# Shaping a minibinder against a cyclic nucleotide-binding domain

The target was a cyclic nucleotide-binding domain-containing protein from Nitrospirota.

Target sequence: MGIIDEIKIFYDLGENEKETVNRLLQVRDFKPGEVIYGEGESGESALDIIVKGKVKINRVTIEGEQLQMATLRAGEKFGIMSFLDGSRHNASVVAEEETRLLILKKSDFDNLIQTNPVIGVKILRNIAVGLAKLVKDLNAQHMDLMHMMFRKSK

Starting binder: DKISKEEVEILIAVIKILYKLASSGFVISFEEKSEFKKAAAKELKKPGGNPKAEEELLKIVKEVFDVVKD

The two are predicted to dock like this:
Amino acid sequence: MGIIDEIKIFYDLGENEKETVNRLLQVRDFKPGEVIYGEGESGESALDIIVKGKVKINRVTIEGEQLQMATLRAGEKFGIMSFLDGSRHNASVVAEEETRLLILKKSDFDNLIQTNPVIGVKILRNIAVGLAKLVKDLNAQHMDLMHMMFRKSK
Amino acid sequence: DKISKEEVEILIAVIKILYKLASSGFVISFEEKSEFKKAAAKELKKPGGNPKAEEELLKIVKEVFDVVKD
């Protein structure tokens, strides 16, 4: 119970709802440099939540260049698109330090929506809120960069 | 607990567009903008359930909606 209480996308679940989700969560530990998954792997789609450590995400474009590199830390999550629609991973993920993940399989989440849709909707809405906040922050950062690059020196 | 399949699909559509905005540097197609506006408008009209979580989502979705309104 304790670790799930720290996860933002579960914050508004009731105690019984948290217990239901907790039974679905898997815990995996990774050593520094360990590959969590590679690009194009057809493993089970899942939402991965970082509770300790950090990971590097590398994405290859159509031209084969790595253009979308990101570092994610505790409290952040990855694999959202594959989790939502079952698509193959379009990025590789490597642990950069000792890392612990909570893992929610898509198959378990799809079943959860069928059996307890209120929980499923709460989780999806919280994912949406988190992404909307990220978009808002990135938009502000983008506007600051444009201001710096195109500022008139008058 | 009468959550329709359509409500889940709307939330998924909102999430997908938000993800694309965050990952592409705000480059999304006219069709993707239209789908986001439709999904967001429908979510904004259904404030039932958990009022605080829904209110927060609606506020942020409205802010994002203004970003993509063109």
């Amino acid at each position: 119970m304790g670790i799930i209480d720290e996860i933002k996308i579960f914050y508004d679940l009731g105690e019984n709802e948290k217990e239901t989700v907790n039974r679905l969560l898997q815990v995996r530990d990774f050593k520094p440099g360990e590959v969590i998954y590679g690009e194009g792997e057809s493993g089970e789609s899942a939402l991965d939540i970082i509770v300790k450590g950090k990971v590097k995400i590398n994405r290859v474009t159509i031209e084969g260049e790595q253009l979308q590199m990101a570092t994610l830390r505790a409290g952040e999550k990855f694999g959202i698109m594959s989790f939502l629609d079952g698509s193959r991973h379009n990025a590789s993920v490597v642990a950069e330090e000792e890392t612990r993940l909570l893992i929610l399989k898509k198959s378990d989440f799809d079943n959860l929506i069928q059996t307890n849709p209120v929980i499923g909707v709460k989780i999806l809405r919280n994912i949406a809120v988190g992404l909307a906040k990220l978009v808002k922050d990135l938009n502000a950062q983008h506007m600051d960069l444009m201001h710096m690059m195109f500022r008139k020196s008058k | 607990d009468k959550i329709s399949k359509e409500e889940v699909e709307i939330l998924i559509a909102v999430i997908k567009i938000l993800y694309k905005l965050a990952s592409s540097g705000f480059v999304i197609s006219f069709e993707e903008k239209s789908e986001f506006k439709k999904a967001a408008a429908k979510e904004l009209k259904k404030p039932g359930g958990n009022p605080k979580a829904e209110e927060e989502l609606l506020k942020i979705v409205k802010e994002v909606f203004d970003v993509v309104k063109d």

All structures and changes in binding described here were computed, not measured.

## The binder's N-terminus and first helix

The first design, D1S, left predicted binding essentially unchanged. Neither aspartate nor serine at the binder's tip made lasting contact with the target. The pose shifted, but the starting sequence remained the best design so far.

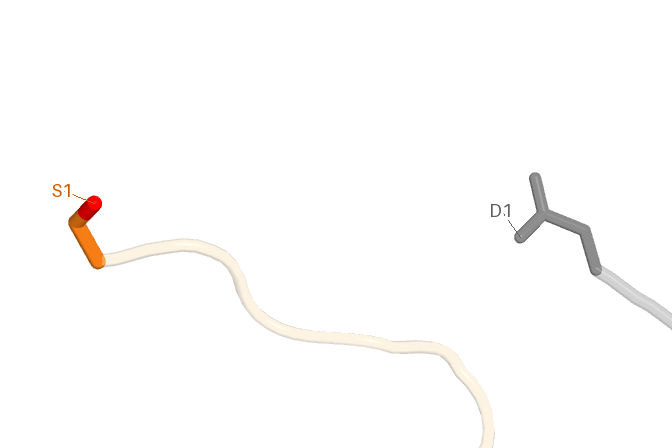
D1S, with the old binder laid onto the new pose and no target residue close enough to draw; close-ups show old side chains in gray, new ones in orange and target residues in blue. In every panel, a dashed line is a polar contact in that particular model; the description keeps to bonds found in a majority of the models.

Together, I15A, I28V and V68A were predicted to improve binding, and were kept. In helix 1, I15 had touched the target's L84, L124, I127, A128 and L131, whereas alanine reached only L84. The binder settled differently, with A68 in helix 3 newly meeting the target's A132 and K133, while position 28 stayed clear. Smaller side chains may have allowed a better seating, though no single change could be credited.

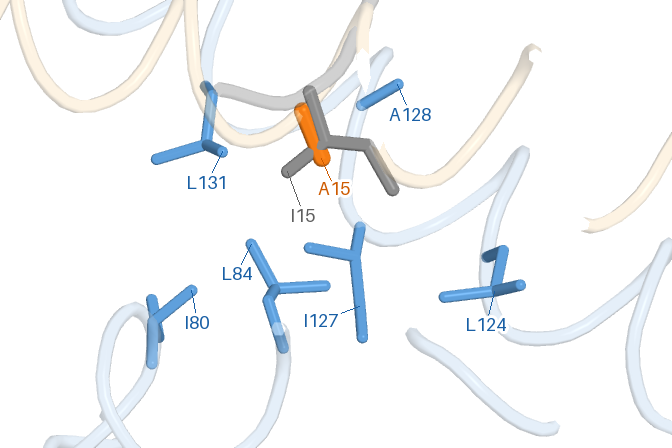
I15A beside the target's I80, L84, L124, I127, A128 and L131.

## The loop, helix 2 and helix 3

F26E, V67I and D70N brought a predicted gain and were carried forward. In the binder's loop, E26 grazed the target's N139, where phenylalanine had made no lasting contact. I67 rested against the target's V129, as valine had, and position 70 remained free. The binder's V28 gained a backbone hydrogen bond to the target's N139, which may have steadied the loop.

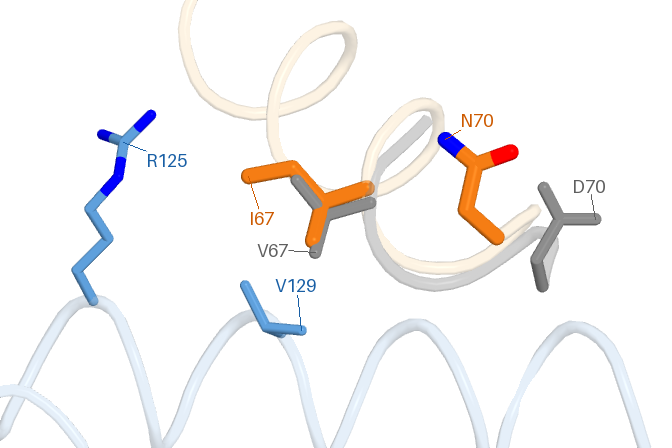
V67I and D70N with the target's R125 and V129.

E43Q was predicted to impair binding and was dropped. It removed a negative charge from helix 2, but neither side chain held on to the target in this pose, so the contacts did not explain the result.

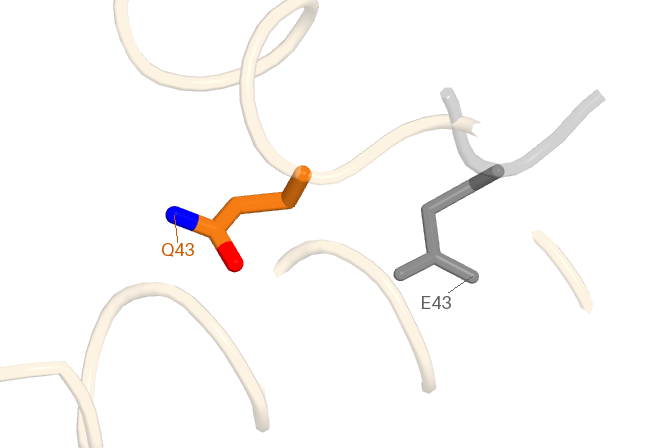
E43Q, with the old binder laid onto the new pose and no target residue within drawing range.

## The hydrophobic face and its borders

Combining Y19W, A22F and V64K gave a large predicted loss. Y19 had lain against the target's I80, M81 and L131, A22 against L134, and V64 against V129. Afterwards, the binder could not be placed reliably. Bigger rings may have crowded helix 1, or lysine may have put charge on a greasy surface.

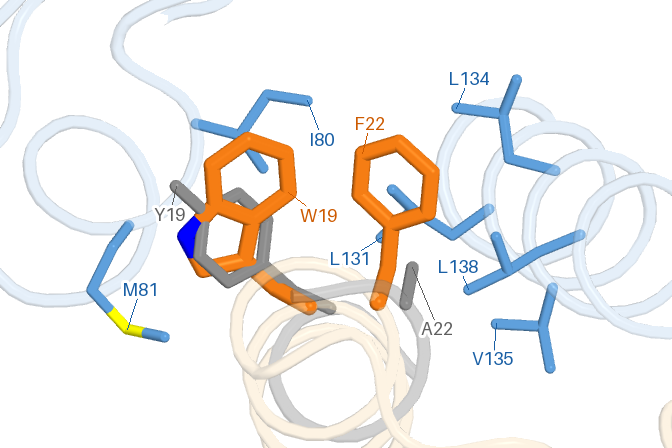
Y19W and A22F with the target's I80, M81, L131, L134, V135 and L138.

V8I, V27F and K33L were predicted to improve binding and became part of the best design so far. Position 8 kept the target's I113 but lost L124, and position 33 stayed off the interface. In the loop, V27 had reached only the target's H142, while phenylalanine also covered N139 and M143. That broad ring was a plausible contributor, though it was never tested alone.

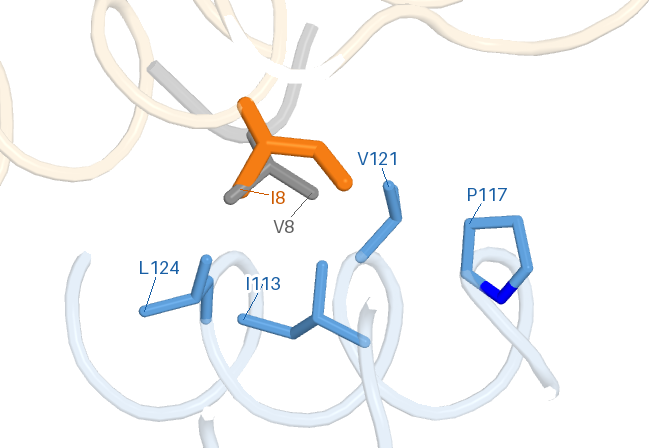
V8I near the target's I113, P117, V121 and L124.

I8F, E26N and A68W were predicted to impair binding sharply. F8 spread from the target's I113 to P117, G120, V121 and L124, and N26 merely brushed the target, like glutamate before it. W68 traded alanine's packing against the target's A132 and V135 for a hydrogen bond to the A132 backbone. The bulky rings may have disturbed the fit despite adding contacts.

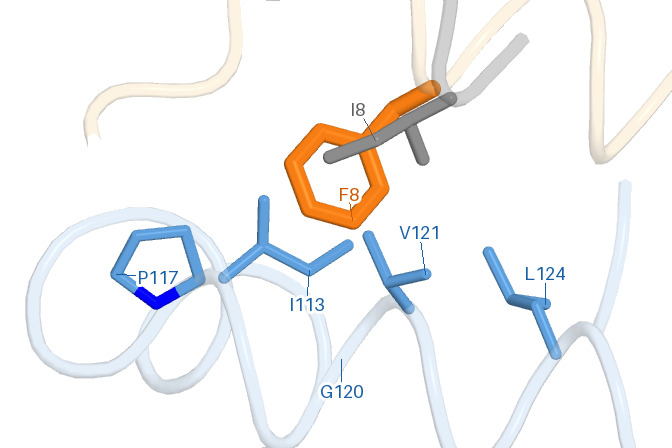
I8F among the target's I113, P117, G120, V121 and L124.

A large predicted loss followed S23D, E26K and L57I. D23 turned a glancing contact with the target's R59 into a salt bridge, and K26 stayed peripheral. I57 lost leucine's contact with the target's V121, perhaps because isoleucine branches closer to the backbone. The new charge pair did not rescue the combination.

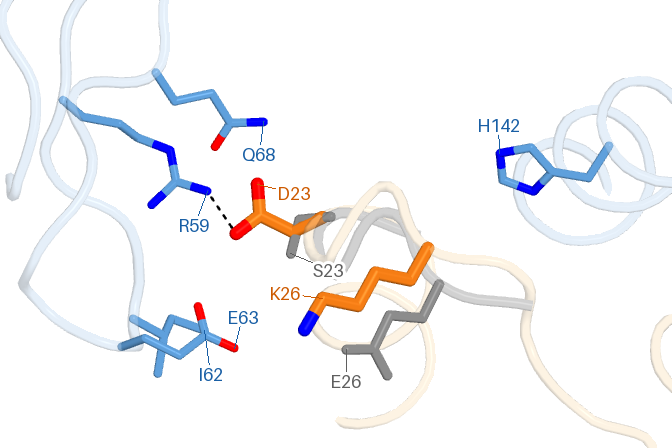
S23D and E26K with the target's R59, I62, E63, Q68 and H142.

I3V, F27Y and L57R were predicted to impair binding. Y27 preserved phenylalanine's contacts with the target's N139, H142 and M143. However, the shorter V3 and the charged R57 both let go of the target's V121, suggesting that the hydrophobic cover they replaced had been useful.

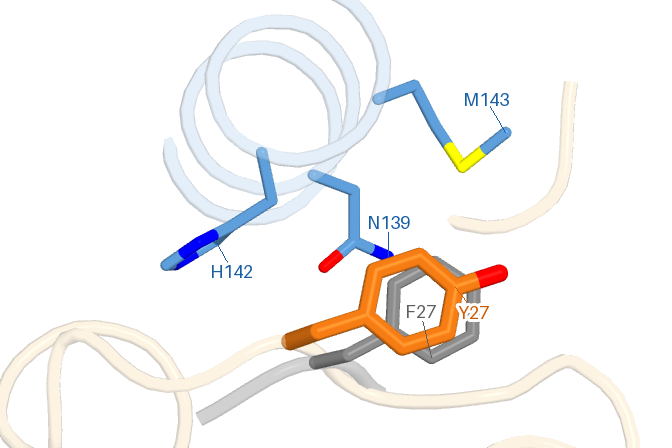
F27Y against the target's N139, H142 and M143.

With I12M, S23P and E63M came a steep predicted loss, and no dependable model of the complex. I12 had nestled against the target's L84 and L124, S23 had skimmed R59, and the binder's E63 had formed a salt bridge with R125. Methionine could not replace that charge, and proline may have distorted helix 1, but the effects could not be separated.

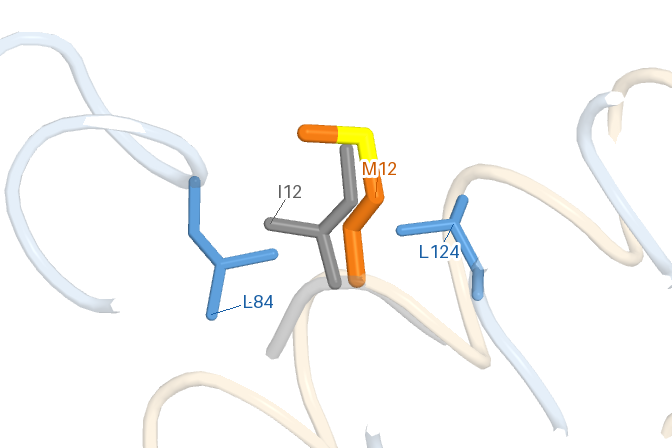
I12M with the target's L84 and L124.

I3Q, K16R and N70L were predicted to impair binding severely. R16 retained lysine's contacts with the target's M81 and L84 and its salt bridge to D85. The polar Q3 lost the target's V121, and L70 gave up asparagine's light touch on K136. Those losses at the binder's ends were possible causes.

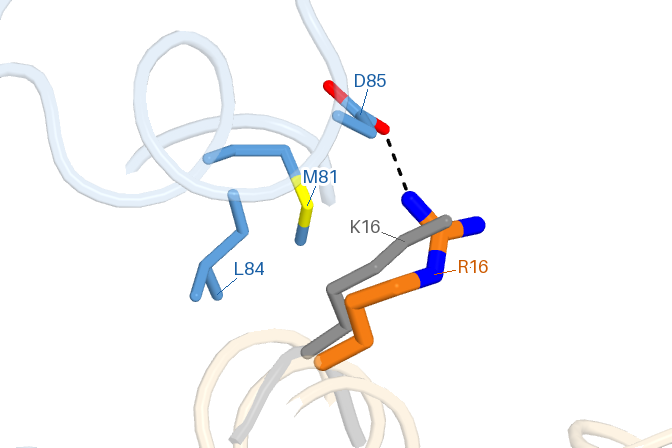
K16R beside the target's M81, L84 and D85.

## Helix 2 and the rim of the interface

E32R produced a predicted gain and joined the best design so far. It reversed a charge on helix 2, yet neither residue made persistent contact with the target. The contacts offered no explanation, although longer-range electrostatics or an effect on the binder's own fold was conceivable.

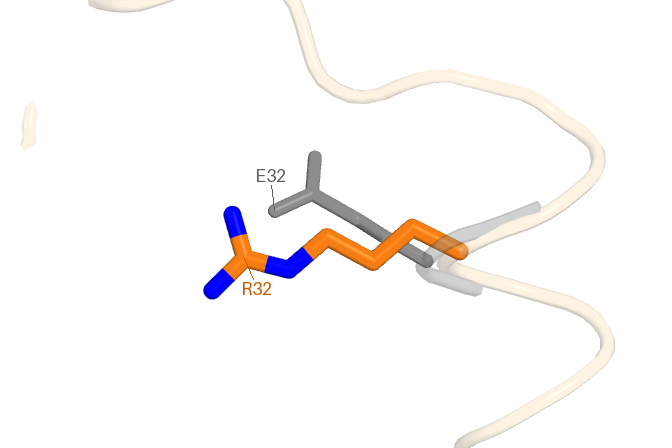
E32R, with no target residue near enough to be drawn.

For I8N, F27I and A68Y, the predicted loss was large. N8 kept the target's I113, reached G120 and L124, and hydrogen-bonded to the backbone of P117 and V121. Meanwhile, I27 held only the target's H142, surrendering N139 and M143, and Y68 lost alanine's place against A132 and V135. The new hydrogen bonds apparently could not offset the other effects.

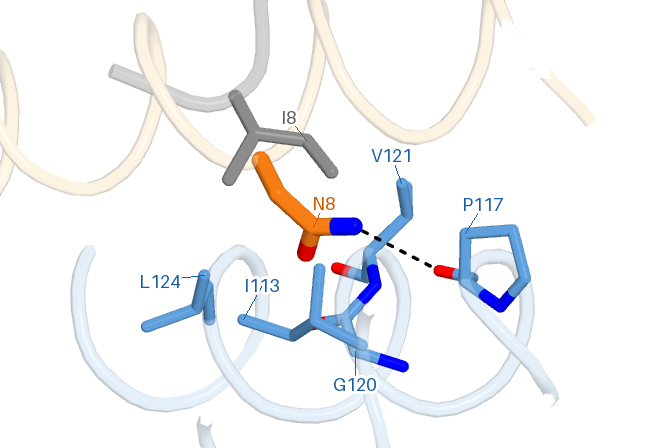
I8N with the target's I113, P117, G120, V121 and L124.

## Where helices 1 and 3 meet the target

I67T alone was predicted to impair binding greatly. In the best design so far, I67 spanned the target's V129, A132 and K133, but threonine kept only V129. The binder's L57 and I60 also lost their contacts with the target's V121 and R125, respectively. A larger, nonpolar side chain here seemed to help seat helix 3.

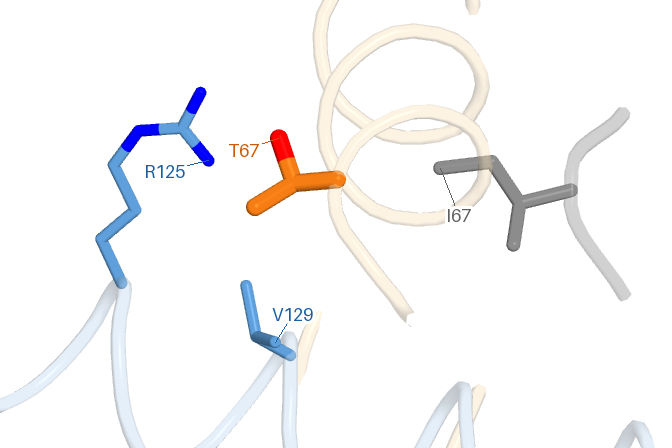
I67T near the target's R125 and V129, with the old binder laid onto the new pose.

L21Q, L57V and N70D added up to a heavy predicted loss. Q21, like leucine, only skimmed the target's V135. V57 no longer reached the target's V121, and D70 sat more loosely against K136 than asparagine had, despite its complementary charge. Leucine's reach at position 57 again appeared useful, though the other changes may have shared the cost.

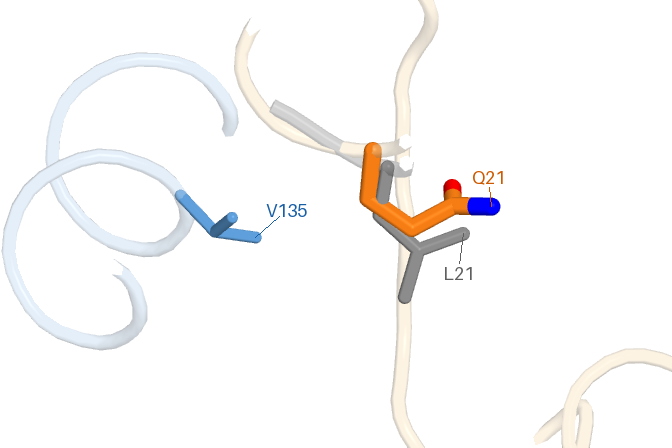
L21Q next to the target's V135.

I3M, L18I and I67V were predicted to impair binding markedly. Each swapped one hydrophobic residue for another, yet M3 lost the target's V121, I18 kept L131 and A132 but lost A128, and V67 retained only V129. Valine's shrunken footprint matched threonine's, suggesting that size mattered at position 67.

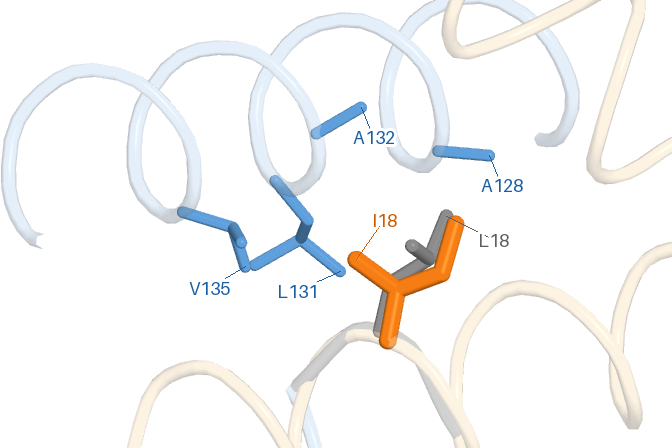
L18I with the target's A128, L131, A132 and V135.

K2N, F36L and V64I resulted in a predicted loss. Positions 2 and 36 were off the interface before and after. V64 had touched the target's A128 and V129, whereas the longer isoleucine kept only A128. It may have fitted less well, or shrinking F36 may have unsettled the binder itself.

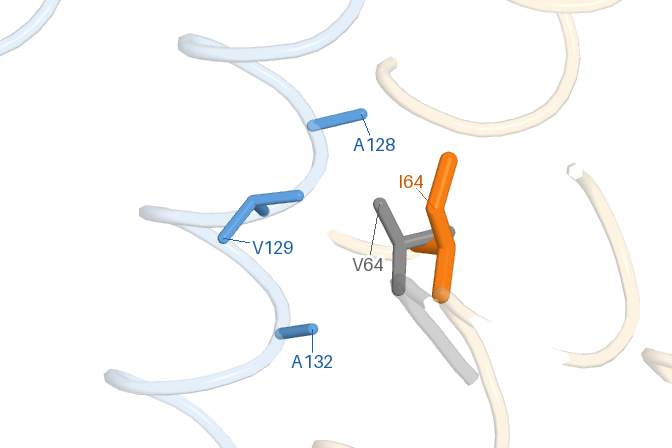
V64I beside the target's A128, V129 and A132.

## What the target wants from a binder

The best design overall was the one completed by E32R, which also carried V8I, I15A, F26E, V27F, I28V, K33L, V67I, V68A and D70N. Its modelled interface was confident, and it showed a large predicted gain in binding over the start.

Final binder: DKISKEEIEILIAVAKILYKLASSGEFVSFERLSEFKKAAAKELKKPGGNPKAEEELLKIVKEVFDIAKN

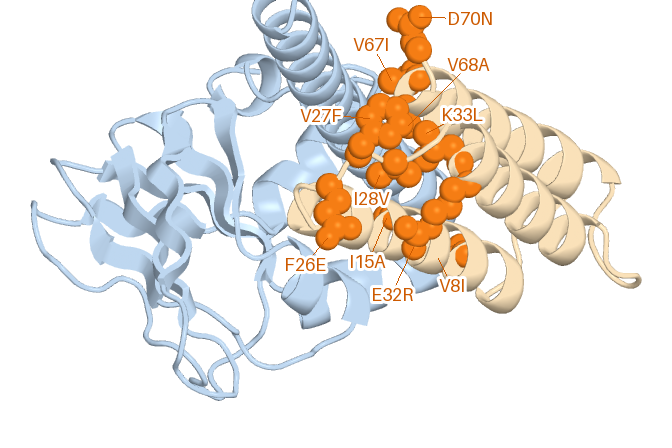
The final complex, with the target in pale blue, the binder in pale orange and side chains that differ from the start as orange spheres.

The predictions favored a closely fitted, mostly hydrophobic face. On the binder's first helix, I8, L11, I12, L18 and Y19 covered the target's surface from I80, M81 and L84 to I113, L124 and L131, with small alanines at 15 and 22. The binder's I3 and L57 flanked the target's V121, and V64, I67 and A68 lined the stretch from A128 to V135. The aromatic F27 lay across the target's N139, H142 and M143. Salt bridges joined binder K16 to target D85 and binder E63 to target R125.

Single changes gave the clearest guidance, favoring isoleucine over threonine at 67 and, away from the interface, arginine at 32 and glutamate at 43. More tentatively, since these changes came in groups, the predictions argued against large rings at 8, 22 and 68, proline at 23, and replacing I3 or L57. An added salt bridge or hydrogen bond was not enough when packing was lost elsewhere.